# Shaping a nanobody to a monooxygenase surface

A tryptophan on one of the target's helices marks this binding site, with a histidine and an arginine nearby and a largely hydrophobic set of strand residues alongside. The target is an antibiotic biosynthesis monooxygenase from Devosia sp., and the binder is a nanobody. All structures and binding outcomes here are computed, and none has been measured.

Target sequence: MRFINIWFKCRPGEAEQLLAIFRPMLPWIRARDGVLYFEPSLRDAEPDTVLVSECFASDAAHAAMWATPEFRRVGDALDRLVISRRVDVHHADTVLTDMRGDDPPDAGTGRLPPQTPADPP

Starting nanobody: QVQLQESGGGLVQPGGSLRLSCAASGFTFSSYFMRWYRQAPGEEREFVAFISSDGSVTNYADSVKGRFTISRDNGKNTLYLQMNSLKPEDTAVYFCVAEGDDRPSSWGQGTQVTVSS

Predicted structure:
Amino acid sequence: MRFINIWFKCRPGEAEQLLAIFRPMLPWIRARDGVLYFEPSLRDAEPDTVLVSECFASDAAHAAMWATPEFRRVGDALDRLVISRRVDVHHADTVLTDMRGDDPPDAGTGRLPPQTPADPP
Amino acid sequence: QVQLQESGGGLVQPGGSLRLSCAASGFTFSSYFMRWYRQAPGEEREFVAFISSDGSVTNYADSVKGRFTISRDNGKNTLYLQMNSLKPEDTAVYFCVAEGDDRPSSWGQGTQVTVSS
């Protein structure tokens, strides 16, 4: 699995415009083969920063999304607003999922069953 | 420090062929996705082709599929575009573009391709 965190810095007051680039594309992005999640968010303490947390099943799945004209249009729009970025890339073999509390409200599509807690390392 | 230099452009007759090259320096070429774009006078830049860092994933604009082939030589830090069966509509300045997760896109200066009957 390929995990990516990208911190996009924009000019003051432009963070919602940056999110608006992603928002209409999220259903398409999340439907790509090998996209496990793709989650843009605002930074509570850094209002001019958008964090995008991404997970792909493989490096090839990540490259396949970048190969599309649809995702290139996202990149072009970002280049107009983003003044700097930081990218952290991690590779991992395992995801441990621990869900607590009541069943979540009906979230619609894309249900992921909880994984059994992994044995200790 | 990213430097991209296109070459191999020129004047060619319809149905002819050209091979464009893009020499890269100042970065780890093998870690970057590469694209070709083109721009005709008075037009917006148009996507032509994409190649992943190891060359295993390629994609093309519909207008060039079957005629153009993108390739790369990571040992020579060079990107290529083989253009066959050229048409007057292919007349444009062609740009190579380097992309990576860690930076904005970096663009070359462009090379002119003119297809003239």

Residues are numbered sequentially along each chain, without an antibody numbering scheme. At the start, the binder's Phe33, Arg35, Phe50 and Glu99 gather around target Trp66, while its CDR3 loop reaches target Arg2, Arg85 and Val87. Each step mutates the baseline, meaning the best design so far.

## Step 1: F33V and F50W

The variant carrying F33V and F50W is predicted to bind more weakly than the baseline. Binder Phe33 in CDR1 lies against target His62, Ala63 and Trp66, and binder Phe50 in CDR2 against target Trp66 and Ala67. Shrinking one ring and enlarging the other may spoil the fit around Trp66, although the variant cannot be placed reliably enough to tell.

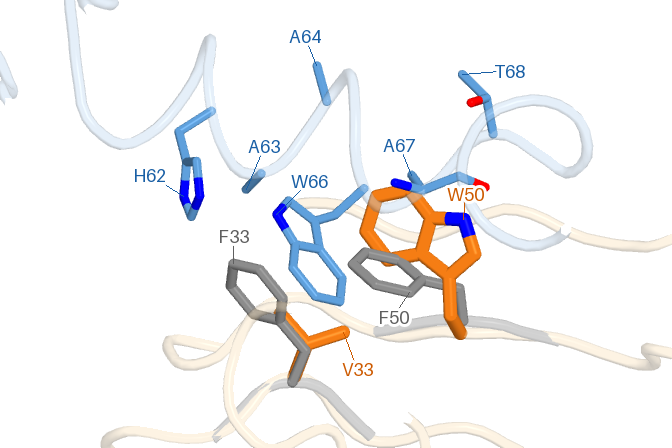
F33V and F50W overlaid on the earlier pose near target His62, Trp66 and Ala67, with old side chains gray, new ones orange and target residues blue. Only one of the repeated predictions is pictured each time, with dashes for its possible hydrogen bonds; the description keeps to bonds found in a majority of the models.

## Step 2: N59S, D101R, R103E and P104H

N59S, D101R, R103E and P104H bring a predicted loss in complex formation, and no dependable pose. In the baseline, binder Asn59 hydrogen-bonds to the backbone of target Ala67, Asp101 forms a salt bridge with target Arg2, and Arg103 and Pro104 lie by target Arg85. Reversing the charge at 101 could turn attraction into repulsion, but any of the mutations may contribute.

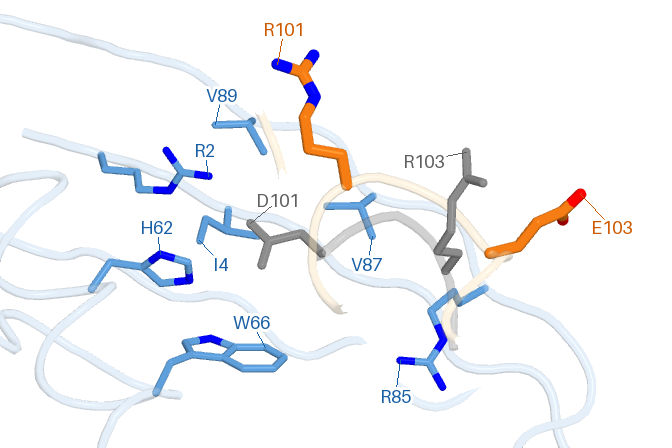
D101R and R103E overlaid on the earlier pose near target Arg2, His62 and Arg85.

## Step 3: F33W and V57A

F33W and V57A loosen the binder's predicted hold. Tryptophan may be too bulky for the spot that binder Phe33 fills beside target His62 and Trp66, while alanine shortens the CDR2 side chain that touches target Ala63. The new contacts remain uncertain.

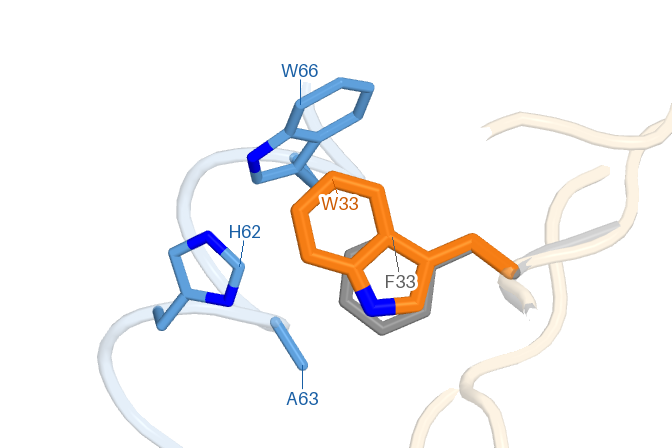
F33W overlaid on the earlier pose beside target His62, Ala63 and Trp66.

## Step 4: R35W and F50I

With R35W and F50I, modelled binding is far weaker than the baseline's. Binder Arg35 in CDR1 hydrogen-bonds to the backbone of target Trp66 and rests against target Arg72, despite their like charges. No trustworthy pose emerges, but a rigid indole probably cannot reproduce that bond, and isoleucine lacks the flat face that binder Phe50 offers the helix.

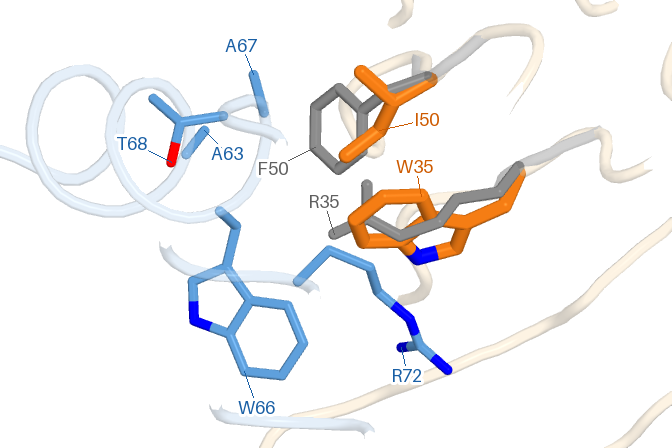
R35W and F50I overlaid on the earlier pose near target Trp66, Ala67 and Arg72.

## Step 5: R35Q and V57W

The computed consequence of R35Q and V57W is a large loss, with the binder's placement unresolved. Glutamine removes the like charge near target Arg72, but may be too short to reach the backbone of target Trp66. Tryptophan, meanwhile, adds considerable bulk where a valine meets target Ala63.

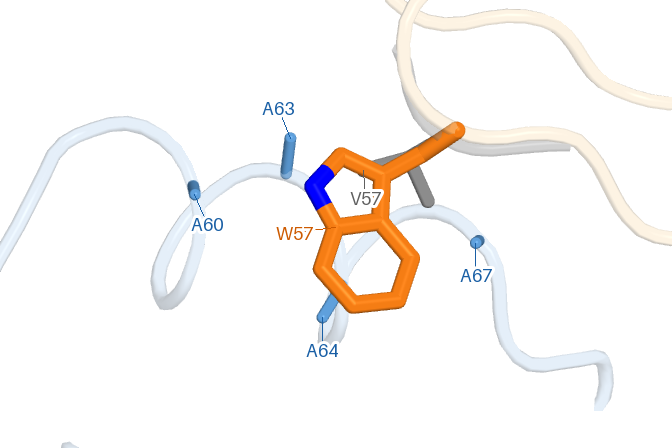
V57W overlaid on the earlier pose near target Ala60, Ala63, Ala64 and Ala67.

## Step 6: F50W and V57I

F50W and V57I leave the predicted grip much looser. Both enlarge CDR2 side chains facing target Ala63, Trp66 and Ala67. Alanines let a partner approach a helix closely, so crowding is plausible, though there is no reliable pose to confirm it.

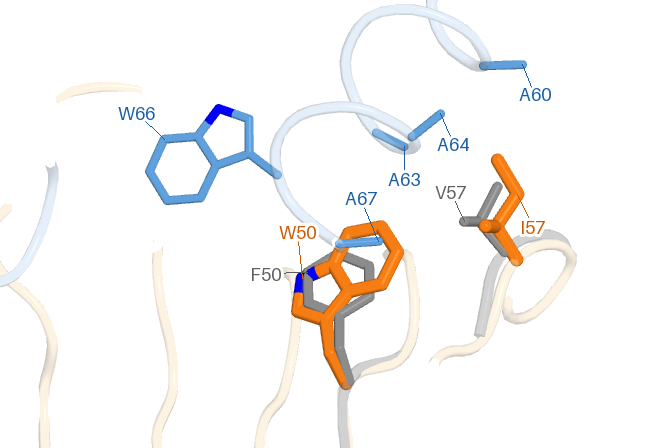
F50W and V57I overlaid on the earlier pose near target Ala63, Trp66 and Ala67.

## Step 7: R35Y, F50S, D102E and R103K

The R35Y, F50S, D102E and R103K variant is expected to bind far more weakly, and its pose is uncertain. The CDR3 mutations preserve charge near target Val87 and Arg85. The others replace both an arginine and a ring that engage target Trp66, which makes them the likelier, though unproven, causes.

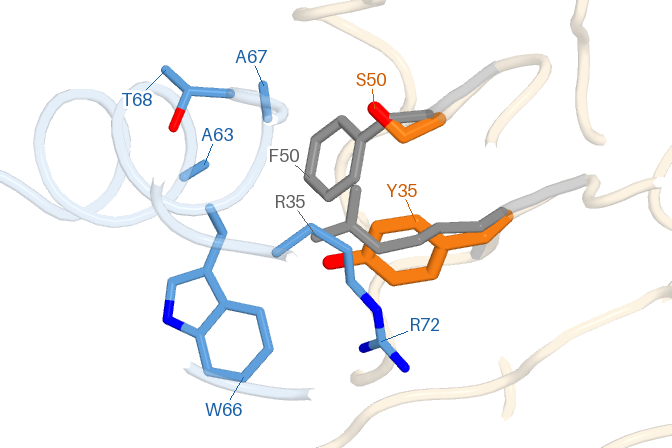
R35Y and F50S overlaid on the earlier pose near target Trp66, Ala67 and Arg72.

## Step 8: R103V and S105D

R103V and S105D reduce predicted complex formation and give no convincing placement. Binder Arg103 only grazes target Arg85, whereas binder Ser105 hydrogen-bonds to target Arg72 and Asp79. An aspartate at 105 could attract that arginine, but it may also be repelled by Asp79.

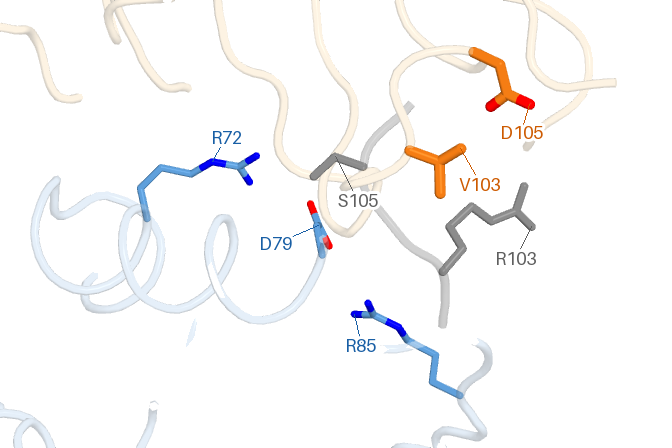
R103V and S105D overlaid on the earlier pose near target Arg72, Asp79 and Arg85.

## Step 9: V57Y and E99N

V57Y and E99N slacken the modelled hold. Binder Glu99 in CDR3 touches target Trp66 and forms a salt bridge with target Arg72, which neutral asparagine cannot do. Tyrosine also places a large ring opposite target Ala63. Either change may matter, and the pose is too uncertain to decide.

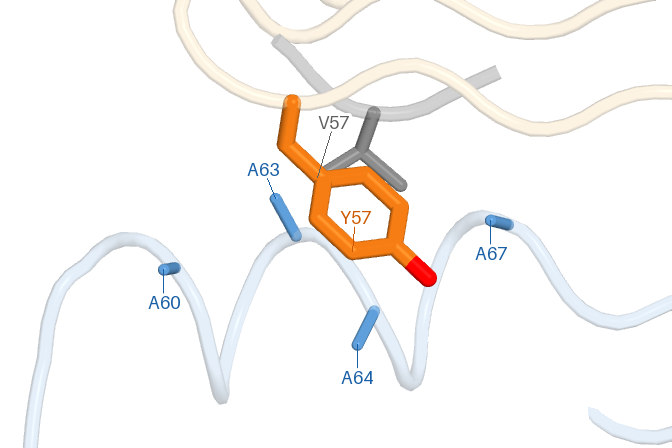
V57Y near target Ala60, Ala63, Ala64 and Ala67.

## Step 10: F33Y and G100N

The F33Y and G100N variant is predicted to bind more strongly, and it becomes the baseline. Binder Tyr33 keeps the ring's contacts with target His62, Ala63 and Trp66 and adds a hydrogen bond to His62. Binder Asn100 just brushes Trp66, where glycine made no lasting contact, and binder Ser105 loses its bond to target Asp79.

Valine and tryptophan at 33 alter the ring's shape, whereas tyrosine preserves it and adds a hydroxyl. That probably helps, although Asn100 may share the credit.

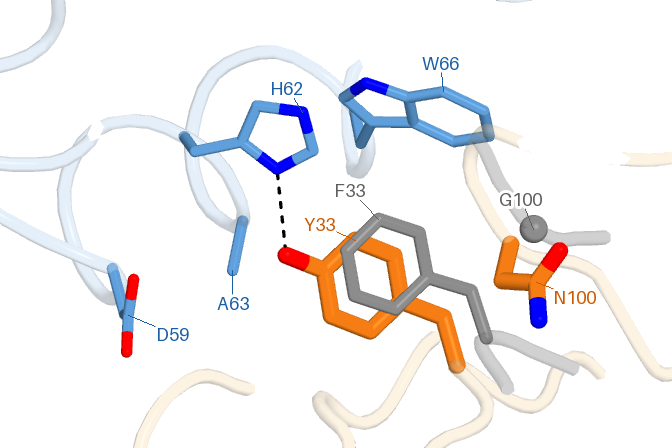
F33Y and G100N near target Asp59, His62, Ala63 and Trp66.

## Step 11: R103Y and P104G

R103Y and P104G produce a large predicted gain, and both are carried forward. Binder Arg103 has no consistent contact in the baseline. Tyr103 instead settles among target Ile6, Phe8, Phe22, Trp66, Phe71, Val74, Gly75 and Leu78, and hydrogen-bonds to target Glu54. This pocket between strands and helices seems well suited to tyrosine, offering hydrophobic walls for the ring and a carboxylate for the hydroxyl.

Binder Gly104, like the proline it replaces, makes only glancing contact, but its flexibility may let the loop turn inward. Binder Asp101 also gains target Ile4 and Val89, and binder Tyr33 gains a bond to the backbone of target Ala63.

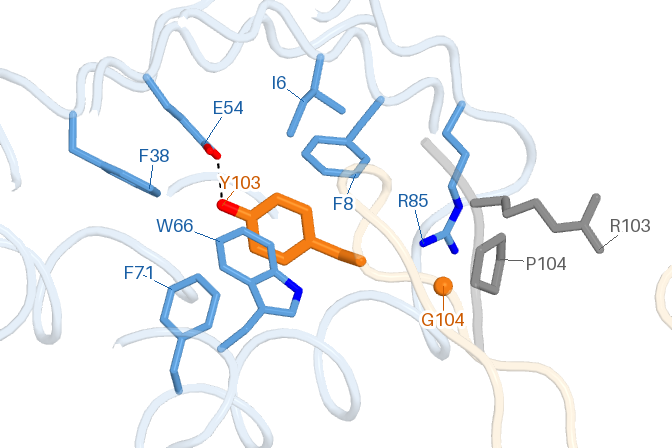
R103Y and P104G near target Ile6, Phe8, Glu54, Trp66 and Phe71, with the old binder overlaid on the new pose.

## Step 12: D101N and D102A

D101N and D102A leave the computed hold far looser. Binder Asn101 trades the salt bridge with target Arg2 for a hydrogen bond and loses target Ile4 and His62. Binder Ala102 keeps the aspartate's contacts with target Arg85 and Val87, including the backbone bond to Arg85. The lost charge at 101 is therefore the likelier cause. Binder Tyr103 also packs less extensively, suggesting that the effect spreads along the loop.

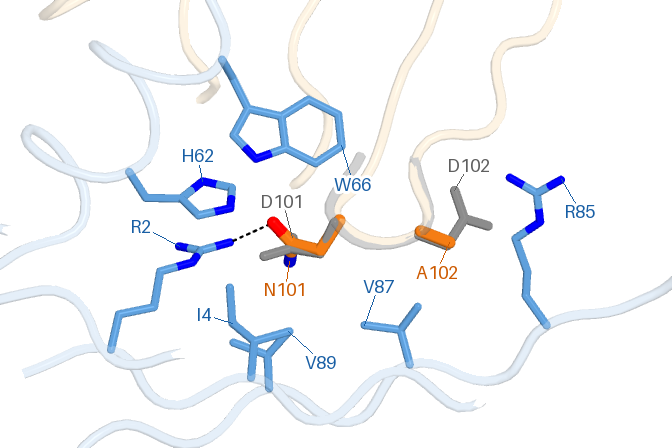
D101N and D102A near target Arg2, His62, Arg85 and Val87.

## Step 13: Y33F, R35N, D102N and Y103F

For Y33F, R35N, D102N and Y103F, predicted binding falls far below the baseline's, and no firm pose is found. The phenylalanines lack the hydroxyls that serve target His62 and Glu54. The asparagines shorten the side chain reaching target Trp66 and remove a charge beside target Arg85. Their separate effects cannot be distinguished.

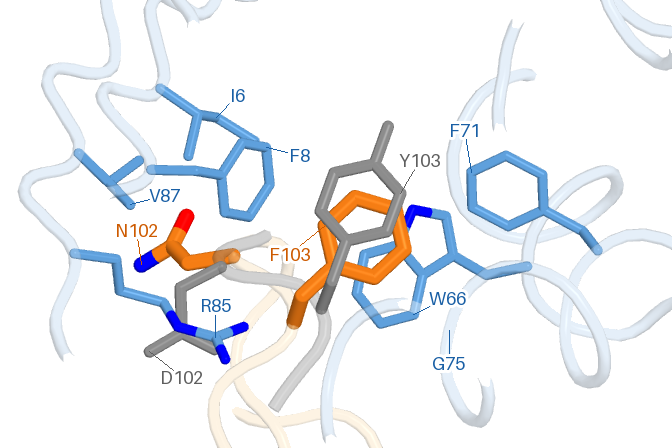
D102N and Y103F near target Ile6, Phe8, Trp66, Arg85 and Val87.

## Step 14: D102N and Y103F

D102N and Y103F also bring a large modelled loss, even with CDR1 intact. Binder Phe103 still occupies the pocket but loses target Glu54, Phe22 and Val74. The backbone bond to target Arg85 shifts from binder residue 102 to 103, Asn102 picks up target Ile6, and binder Asp101 loses target His62 and Val89. The tyrosine hydroxyl may set the loop's position, although D102N could also be responsible.

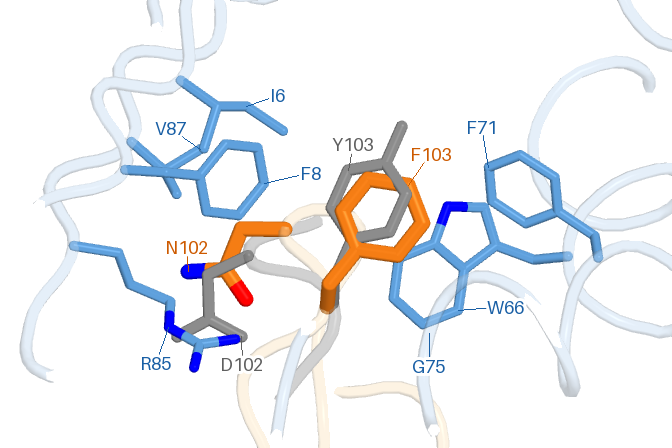
D102N and Y103F beside target Ile6, Phe8, Phe71, Arg85 and Val87.

## Step 15: F50V and D102V

F50V and D102V greatly weaken the predicted hold and leave the pose in doubt. Valine at 50 offers less surface to target Trp66 and Ala67. At 102, its branched, uncharged side chain may disturb the stretch of backbone that bonds to target Arg85.

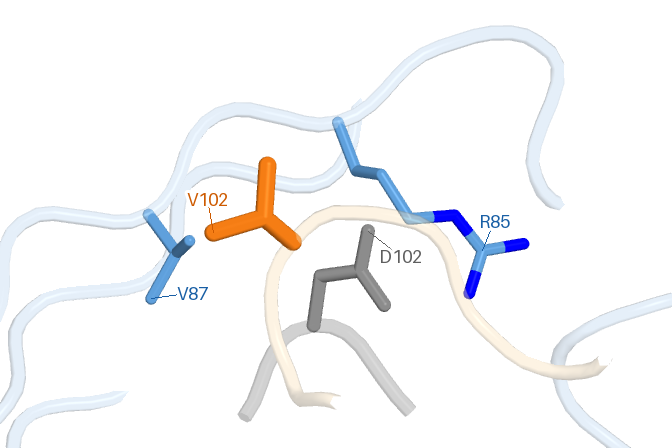
D102V overlaid on the earlier pose beside target Arg85 and Val87.

## Step 16: Y33F and S105P

The Y33F and S105P variant is expected to bind much more weakly. Binder Phe33 keeps its packing but loses the hydrogen bonds to target His62 and Ala63. Binder Pro105 touches target Asp79 and gives up the serine's bond to target Arg72. Proline may also constrain the loop, which would fit binder Tyr103 losing touch with target Phe22 and Val74.

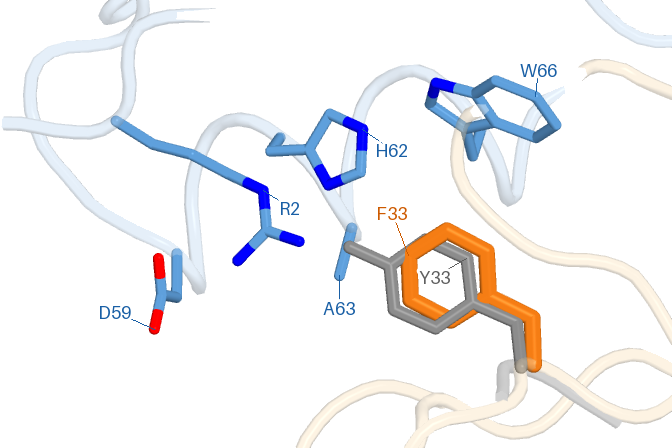
Y33F near target Asp59, His62, Ala63 and Trp66.

## Step 17: S30G, S53K, D101E and S105K

S30G, S53K, D101E and S105K yield a predicted gain and together form the new baseline. Binder Glu101 keeps the salt bridge with target Arg2 and the contacts with target Ile4 and Val89, and now rests against target His62 instead of hydrogen-bonding to it. Binder Lys105 exchanges the bond to target Arg72 for salt bridges with target Asp76 and Asp79.

These charge pairings plausibly explain the gain, but no mutation is isolated. Binder position 30 makes no stable contact before or after, Lys53 brings a like charge near target Arg2, and Tyr103 loses target Val74.

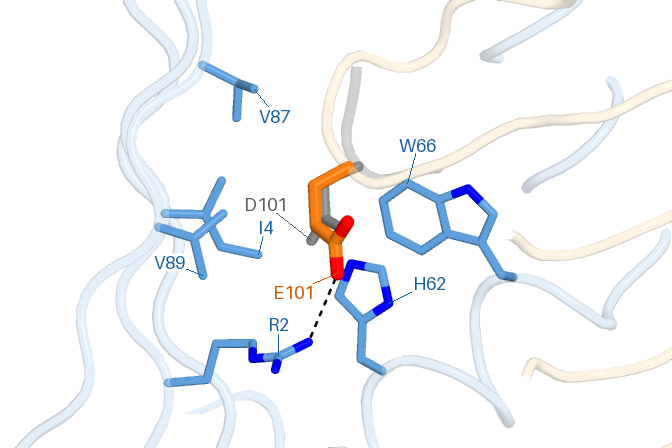
D101E near target Arg2, Ile4, His62 and Val89.

## Step 18: Y103R and G104P

Y103R and G104P, which restore the starting residues, leave the modelled hold far looser. Binder Arg103 is out of the pocket and merely skims target Arg85, and Pro104 makes only slight contact. Binder Asp102 also loses Arg85, and a new contact between binder Glu101 and target Val87 does not compensate. The reversal confirms the pair's importance in the model without separating its members.

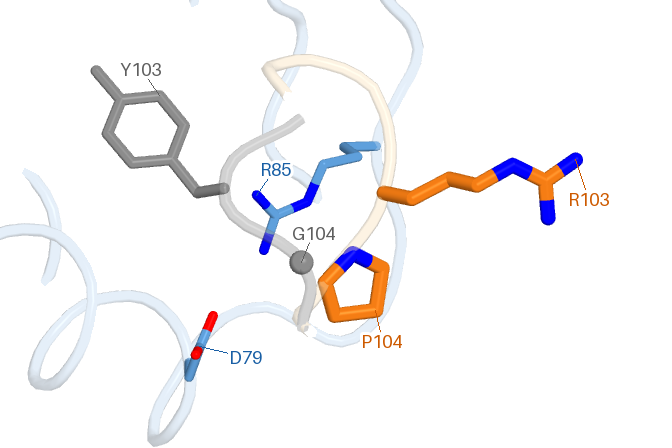
Y103R and G104P near target Asp79 and Arg85, with the old binder overlaid on the new pose.

## What the target wants from a binder

The best design comes from step 17 and carries S30G, F33Y, S53K, G100N, D101E, R103Y, P104G and S105K. It is predicted to bind far more strongly than the starting nanobody, with a confidently modelled interface.

Final sequence: QVQLQESGGGLVQPGGSLRLSCAASGFTFGSYYMRWYRQAPGEEREFVAFISKDGSVTNYADSVKGRFTISRDNGKNTLYLQMNSLKPEDTAVYFCVAENEDYGKSWGQGTQVTVSS

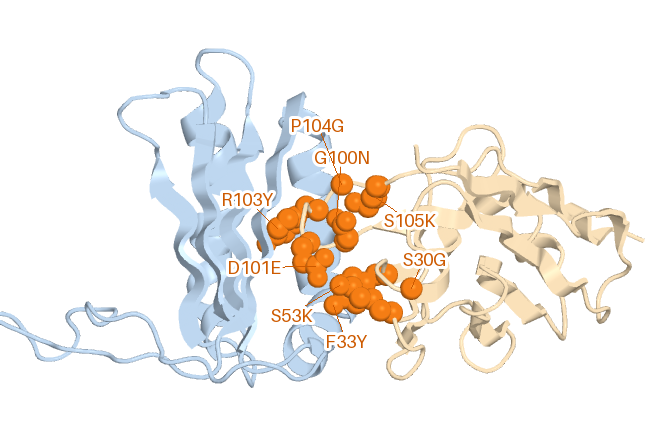
The final complex, with the target pale blue, the binder pale orange and the side chains that differ from the start as orange spheres.

Above all, the predictions favor tyrosine at binder position 103, followed by glycine, so that a ring fills the hydrophobic pocket and a hydroxyl meets target Glu54. Around this anchor they favor an acid at 101 for target Arg2, Asp102 with its backbone bonded to target Arg85, and lysine at 105 for target Asp76 and Asp79.

Along the target helix bearing Trp66, they favor binder Tyr33 for its ring and hydrogen bonds, Arg35 and Asn59 for bonds to the target backbone, Glu99 beside Trp66, and the close fit of Phe50 and Val57.

The predictions disfavor removing either tyrosine hydroxyl, neutralizing or reversing the charge at 101, replacing Arg35, resizing residues 50 or 57, and placing proline at 104 or 105. Because every step combines mutations, these single-position preferences remain inferences.